# Tuning a minibinder against an ECF sigma factor

The target was a protein from Actinomycetes annotated as an RNA polymerase sigma-70 factor of the ECF subfamily, possibly just one domain of it. Its binding site spanned several strands and their surrounding loops, mixing aromatic side chains, prolines and acidic groups.

Target sequence: MRPLTRNELALLDALLRHPFDGVEELRAQVRDVSATPGCTCGCGTLDLHVPDTAPRSSVASPVPLEGTVVGAGGEPVGGILLFAHDGRLSCLEVYSFADYPLPMPGPEQVRWDPPPEP

Starting minibinder, 92 residues: MREAIRLAKRLAYDIINGSDDVERDREELLRAILESGLSPREIGRVFKEGFLLAARNGDKFEHRIFHDIAMDIFRELRRNGVDFDEIFSNYR

Backbone model:
């Protein structure tokens, strides 16, 4: 297991600044989160690990916020989702719309679609 | 394009339900995309529908399985002449 990189933390923090039910507890988890590779395909997907002592969140999984990864021209090239299991951060997923895996994008490469209103 | 979206959603549901039909679903979706002559942008729309369905109705494991199958389909699409580089060059 390893700490998240600066870019990975920045992306996770950008996601967790959005309002949705349970987000405050997820933000509290970030200080102690660690990562392992979440996929063997070469993409940036991370499995996330939070200590048992961290507060649990009531959040839905995947969290009700999606990111669209955009290329240099603004075209959509993939997506970002955040999963939680048992109320703890569990996976930050990046998926591709092409035959090659995507690295974890920088926060500036992601457009966030806020959750639909209840 | 509507048929391809339907087949992508079926693939996602069959992954979620642990169906024996997943390989058939993969082959039919690939065929539908090729027969419809979908562009890379249209292919992205098709698979976004499937990705979201798999994530929302399954879990990270089913989403990961869908992602792996989608990558195999994309590789086959390139072998059949689909030019992903036109839109996705920043990520190669």
């Amino acid at each position: 297991m390893r700490p998240l990189t600066r870019n990975e933390l920045a992306l996770l923090d950008a996601l967790l600044r959005h309002p949705f039910d349970g987000v405050e507890e997820l933000r509290a988890q970030v200080r102690d989160v660690s990562a392992t590779p979440g996929c063997t395909c070469g993409c940036g997907t991370l499995d996330l690990h939070v200590p048992d002592t961290a507060p649990r969140s009531s959040v839905a999984s995947p969290v009700p916020l999606e990111g669209t990864v955009v290329g240099a021209g603004g075209e959509p090239v993939g997506g970002i989702l955040l999963f939680a299991h048992d109320g703890r951060l569990s996976c930050l997923e990046v998926y591709s719309f092409a035959d090659y895996p995507l690295p974890m994008p920088g926060p500036e490469q992601v457009r966030w679609d806020p959750p639909p209103e209840p | 394009m509507r048929e391809a979206i339907r087949l992508a959603k079926r693939l996602a549901y069959d992954i979620i339900n642990g169906s024996d039909d997943v390989e058939r679903d993969r082959e039919e979706l690939l065929r539908a995309i090729l027969e419809s002559g979908l562009s890379p942008r249209e292919i992205g729309r098709v698979f976004k529908e499937g990705f979201l369905l798999a994530a929302r109705n399954g879990d990270k494991f089913e989403h990961r399985i869908f992602h792996d199958i989608a990558m195999d389909i994309f590789r086959e699409l390139r072998r059949n002449g689909v030019d992903f580089d036109e839109i996705f060059s920043n990520y190669r």

The structures here were computed, and every effect on binding came from a calculation on the interface rather than from a measurement. In each round, a script made substitutions in the reference, meaning the best design up to that point. Residues belong to the binder unless identified as the target's.

## Helix 3, its adjoining loop and helix 5

Round 1 tried K48V+L52K in helix 3, where K48 lay against target F97 and L52 against target E66. The variant ranked far lower and could not be placed reliably on the target. Valine may have been too short to cover the aromatic ring, and lysine may have brought a charge into a partly buried spot.

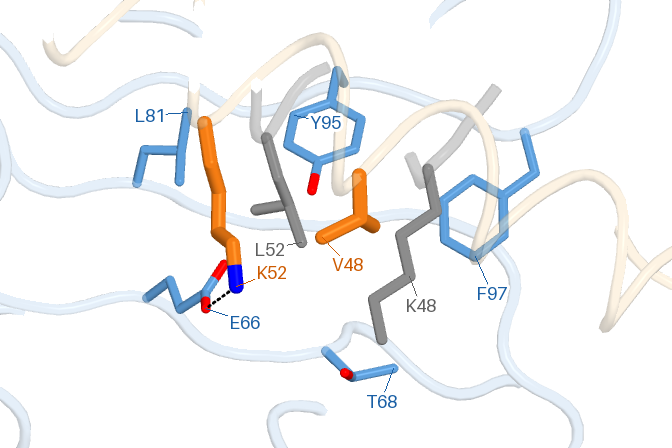
K48V+L52K near target E66, Y95 and F97, with old side chains in gray, new ones in orange and target residues in blue. Each close-up shows one of several predicted models, with close polar atoms joined by dashes; the text counts only contacts that most of the models share.

In round 2, F51D+D59N replaced a ring that contacted target Y95 and F97 and a loop aspartate that hydrogen-bonded to target H85. The pair was predicted to be strongly deleterious, leaving no dependable binding mode. Burying a carboxylate among aromatic rings was a plausible cause, although the two substitutions were not separated.

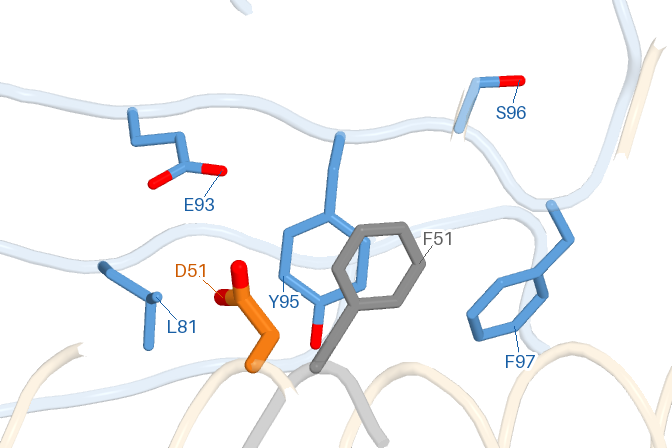
F51D beside target L81, Y95 and F97.

Round 3 changed the same phenylalanine with F51L+A55R; A55, a turn further along helix 3, rested on target F83. This design came out far behind in the prediction, with its placement uncertain. Leucine preserved hydrophobicity but perhaps not the fit of a flat ring, and arginine may have crowded the alanine site.

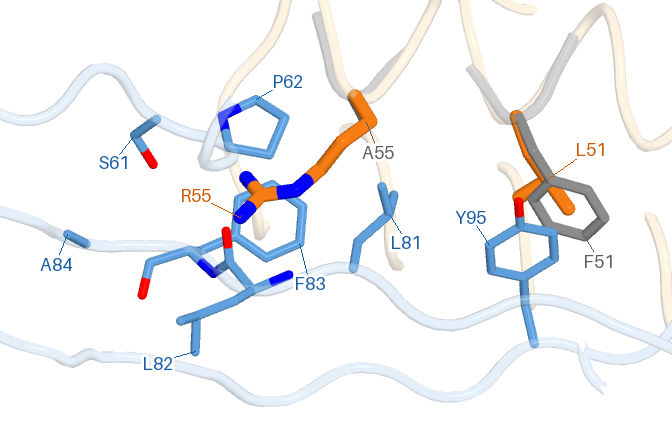
F51L+A55R overlaid on the earlier design's pose, with target P62, F83 and Y95.

Round 4 made F84L+Y91T in helix 5. F84 touched target A98, while Y91 lay among target V69, G71, V77, L102 and P103 and hydrogen-bonded to the target's Q109 and V70 backbone. Much weaker binding was predicted, and no trustworthy complex emerged. Threonine probably could not span the surface that tyrosine had covered.

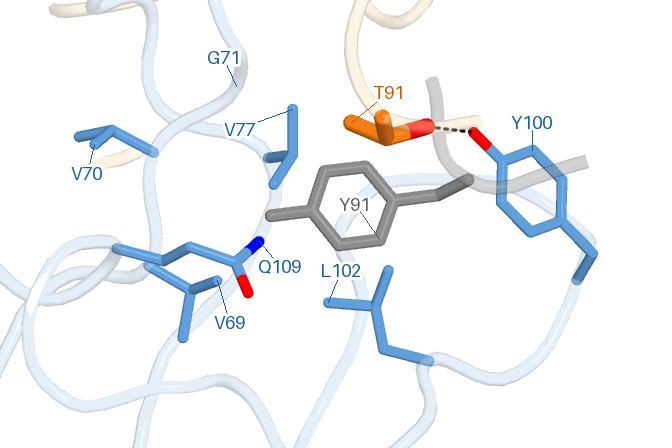
Y91T among target V70, V77, L102 and Q109.

A55L+D59W, in round 5, altered the residues facing target F83 and H85, respectively. It was expected to reduce affinity sharply. With no reliable model to inspect, crowding by two larger side chains was only a possibility, as was the cost of giving up the aspartate's hydrogen bond.

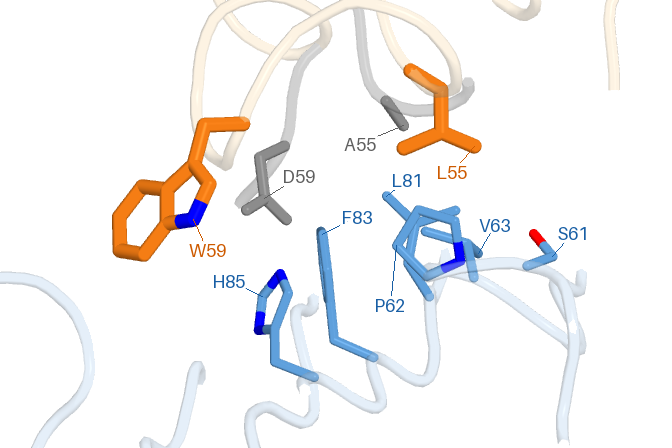
A55L+D59W next to target P62, F83 and H85.

## Helix 4 and the target's acidic groups

Round 6 combined D59Q+R78Y, changing the partner of target H85 and a helix 4 arginine that formed a salt bridge with target D99. The design ranked far below the reference, its orientation unresolved. Glutamine could still hydrogen-bond in principle, but tyrosine offered no positive charge for the target aspartate, which may have mattered.

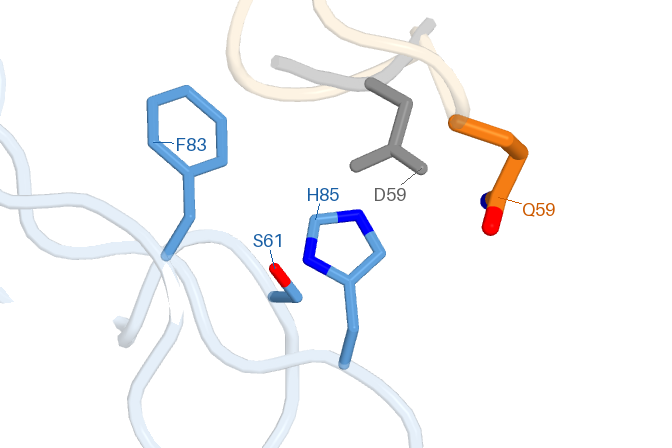
D59Q superimposed on the earlier design's pose, near target S61, F83 and H85.

Round 7 introduced H63I+M71F. H63 contacted target F83 and hydrogen-bonded to target E93, and M71 lay along target D99 and Y100. The prediction was strongly deleterious and gave no credible arrangement of the chains. Isoleucine's lack of a polar group, or a rigid ring replacing flexible methionine, could have been responsible.

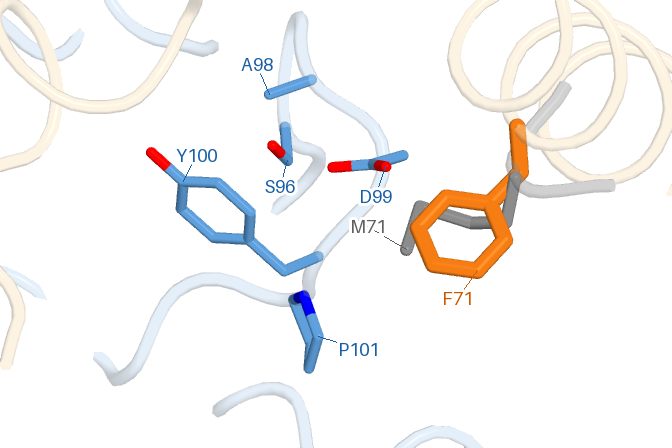
M71F beside target D99, Y100 and P101.

In round 8, R64W+R78H replaced two arginines: R64 paired with target D47 and hydrogen-bonded to the target G38 backbone, and R78 paired with target D99. The variant was predicted to bind far more weakly, with no well-defined pose. Removing positive charge opposite two aspartates was a likely contributor. The starting design remained the reference.

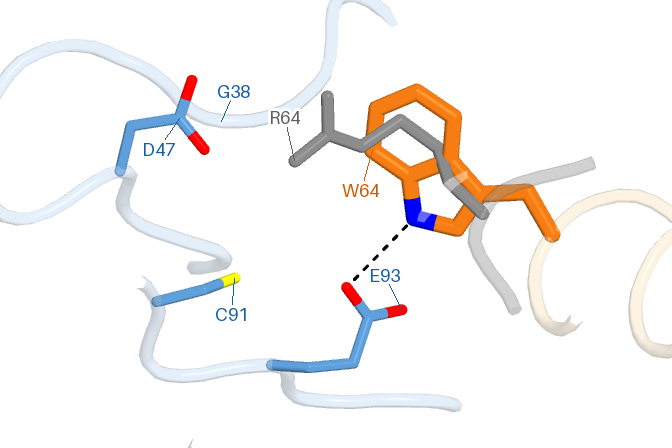
R64W with target G38, D47 and E93.

## Around the target's E93 strand and F97 loop

Round 9 tested E28R+G44A. E28 in helix 2 had no consistent contact with the target, and G44 in helix 3 only grazed target F97. The pair was predicted to be beneficial and became the reference. A44 now packed against target F97, R28 made no lasting contact, and I87 lost its contact with target E75. The added methyl group, which also favors a helix, was the simplest explanation, though a longer-range charge effect from R28 was possible.

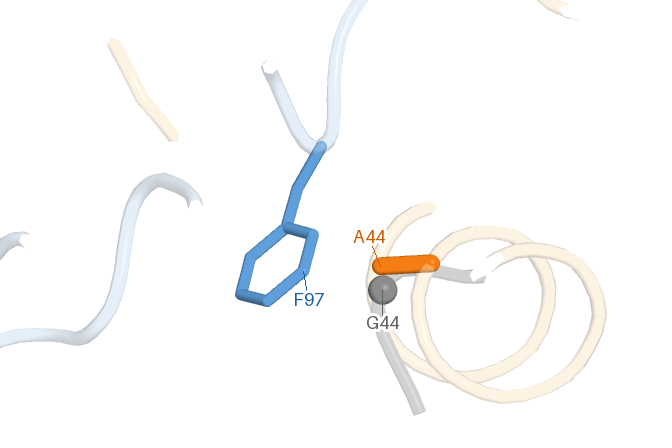
G44A facing target F97.

Round 10 applied R41F+H67F to this new reference, in which R41 lay against target P76 and hydrogen-bonded to its backbone, and H67 hydrogen-bonded to target E93. The variant fell far behind in the prediction and had no reliable placement. Phenylalanine could supply neither side-chain hydrogen bond, a possible reason for the drop.

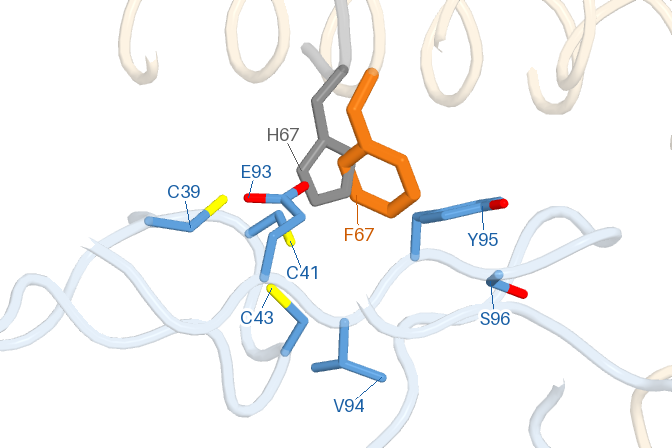
H67F laid onto the earlier design's pose, near target C41, E93 and Y95.

R56Y+F88M followed in round 11. R56 formed a salt bridge with target E66, and F88 contacted target V77, F97, A98 and Y100, with a backbone hydrogen bond to the last. The change was predicted to be roughly neutral and was not kept. Y56 met target V63, while M88 retained target V77, A98 and Y100. A new salt bridge from K48 to target E66, and N90 touching target A72, may have offset the losses.

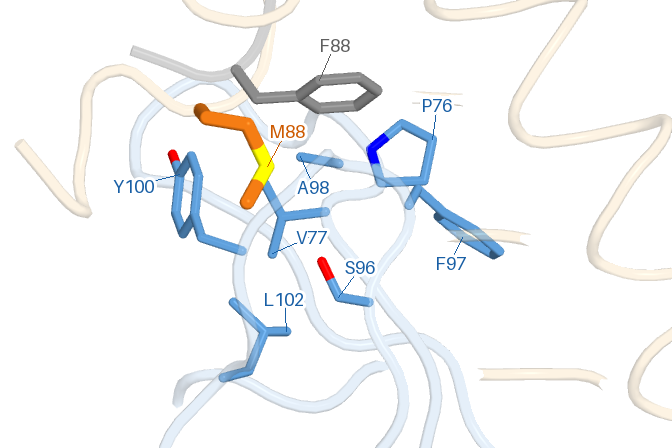
F88M among target V77, F97, A98 and Y100.

Round 12 made H63L+H67N, where H63 sat against target F83 and E93 and H67 hydrogen-bonded to that same glutamate. A large reduction in affinity was expected, and the model settled on no convincing complex. Together with rounds 7 and 10, this suggested that polar rings suited this patch, though neither histidine was ever changed alone.

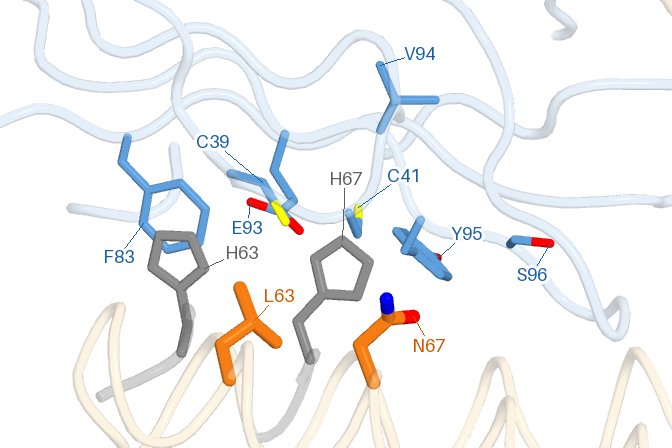
H63L+H67N opposite target F83, E93 and Y95.

In round 13, F74V+Y91I shrank two aromatics: F74 covered target F97, A98 and D99, and Y91 touched target G71, V77, L102 and P103. The design ranked lower. V74 only brushed target F97, I91 kept just target V77 and L102, and A44 and K48 also lost their packing with target F97. Reduced hydrophobic coverage probably outweighed gains elsewhere, such as F47 reaching that ring.

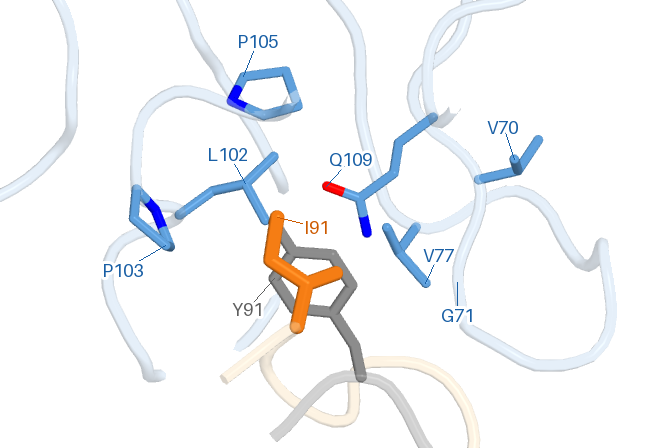
Y91I near target V77, L102 and P103.

## The target's proline-rich loops and the face of helix 4

Round 14 tried R56W+M71L, replacing the arginine paired with target E66 and the methionine lying on target D99, Y100 and P101. The variant was predicted to bind more tightly and was carried forward. W56 packed against target P62, P64 and P115, K48 took over the salt bridge to target E66, and L71 retained target D99 and Y100. Prolines stack well on a broad indole ring, making tryptophan the likelier contributor, though it was not tested alone.

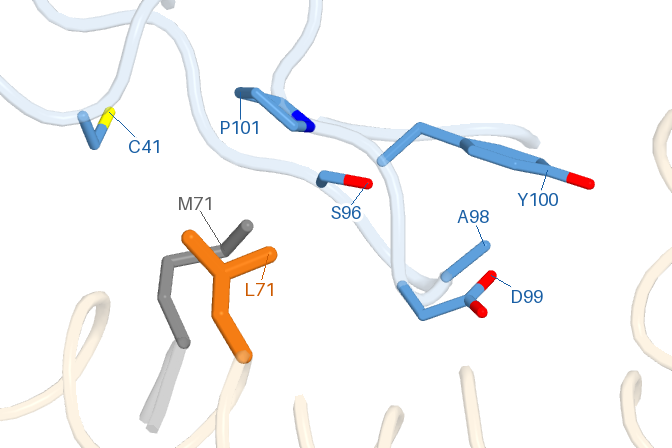
M71L alongside target D99, Y100 and P101.

Round 15 introduced R64K+F74R. R64 now formed salt bridges with target D47 and E93 and hydrogen-bonded to the target G38 backbone; F74 still covered target F97, A98 and D99. This pair came out behind in the prediction. K64 kept only the bridge to target D47. R74 hydrogen-bonded to the target A98 backbone but left target F97, as did K48 and F51, so uncovering that ring was a likely cost.

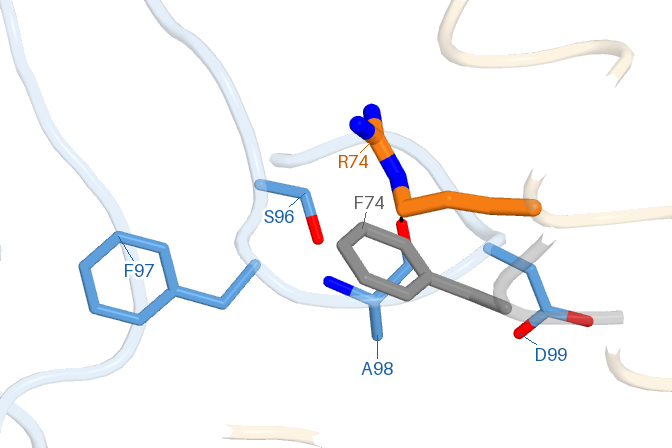
F74R beside target F97, A98 and D99.

Round 16 used R64K+L71M, changing the same arginine and restoring methionine where leucine touched target D99 and Y100. It was expected to enhance affinity and became the reference. K64 again paired only with target D47, M71 reached target C41, D99 and P101, and H67 hydrogen-bonded to target E93, although K48, D59 and K60 each lost a polar contact. Methionine's flexibility may have helped. Because K64 appeared here too, F74R looked the likelier liability in round 15.

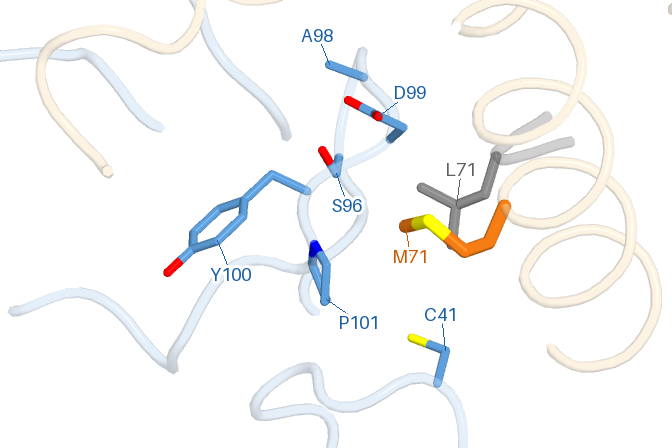
L71M with target C41, D99 and P101.

## Helix 5 and the end of helix 3

In round 17, F84L+I87Y altered F84, which rested on target A98 and D99, and I87, which skimmed target E75, V77 and F97. The variant ranked far lower, with no dependable pose. Both designs containing F84L had fared badly, hinting that this ring supported the interface or the binder's fold, but a bulky Y87 could also have interfered.

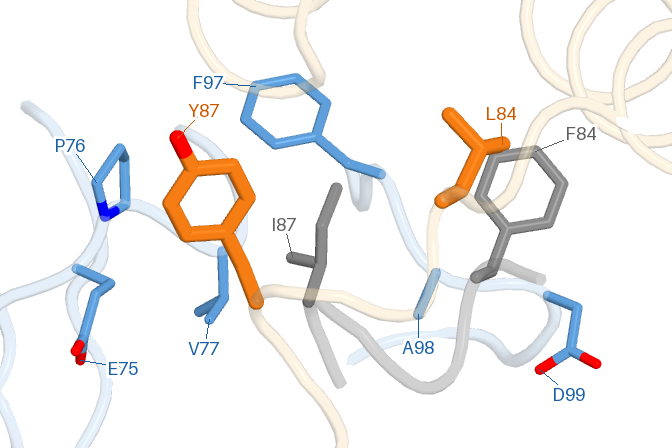
F84L+I87Y near target E75, V77, A98 and D99.

Round 18 tested W56I+Y91I. W56 lay on target P62, P64 and P115, while Y91 contacted target V77 and L102 and hydrogen-bonded to the target V70 backbone. Weaker binding was predicted, so the reference stood. I56 touched target V63 in place of the prolines, and I91 made only glancing contact with target E75. Isoleucine probably lacked the reach and breadth of the rings.

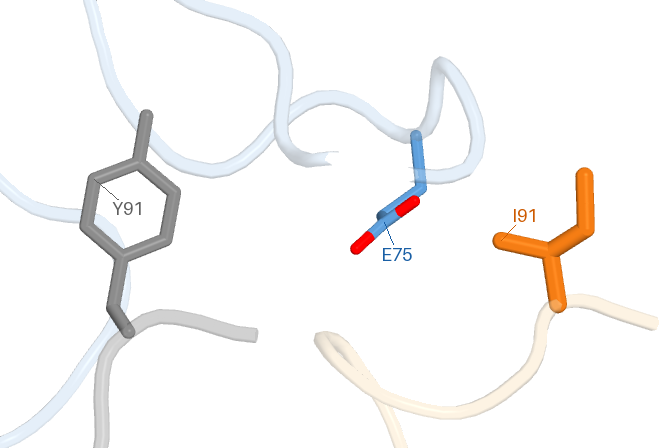
Y91I near target E75, with the old binder overlaid on the new pose.

## What the target wants from a binder

The best design came from round 16 and ranked far higher than the start. It carried E28R+G44A+R56W+R64K, with position 71 back at methionine.

Final sequence: MREAIRLAKRLAYDIINGSDDVERDRERLLRAILESGLSPREIARVFKEGFLLAAWNGDKFEHKIFHDIAMDIFRELRRNGVDFDEIFSNYR

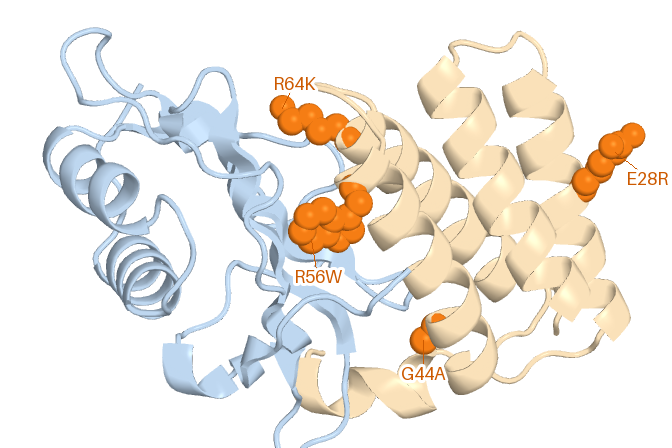
The whole final complex, with the target in pale blue, the binder in pale orange and side chains that differ from the start as orange spheres.

The predictions favored broad hydrophobic coverage of the target's Y95 to Y100 segment, supplied by A44, the aliphatic stem of K48, F51, M71, F74, F84 and F88. Methionine was tolerated at 88 in one pairing. On the flanks they favored large aromatics, with W56 on the target's prolines and Y91 against target V77 and L102. Position 55 did best as a small residue beside target F83.

Around that packing, the preferred design matched the target's acidic groups with positive or hydrogen-bonding side chains: K48 for target E66, K64 for target D47, R78 for target D99, and H63 and H67 for target E93.

The predictions argued against enlarging position 55, putting charges at 51 or 74, shrinking the rings at 51, 56, 74, 84 or 91, replacing the histidines, and removing positive charge opposite the target's acids. All these preferences came from paired substitutions, so the overall pattern was better supported than the contribution of any single residue.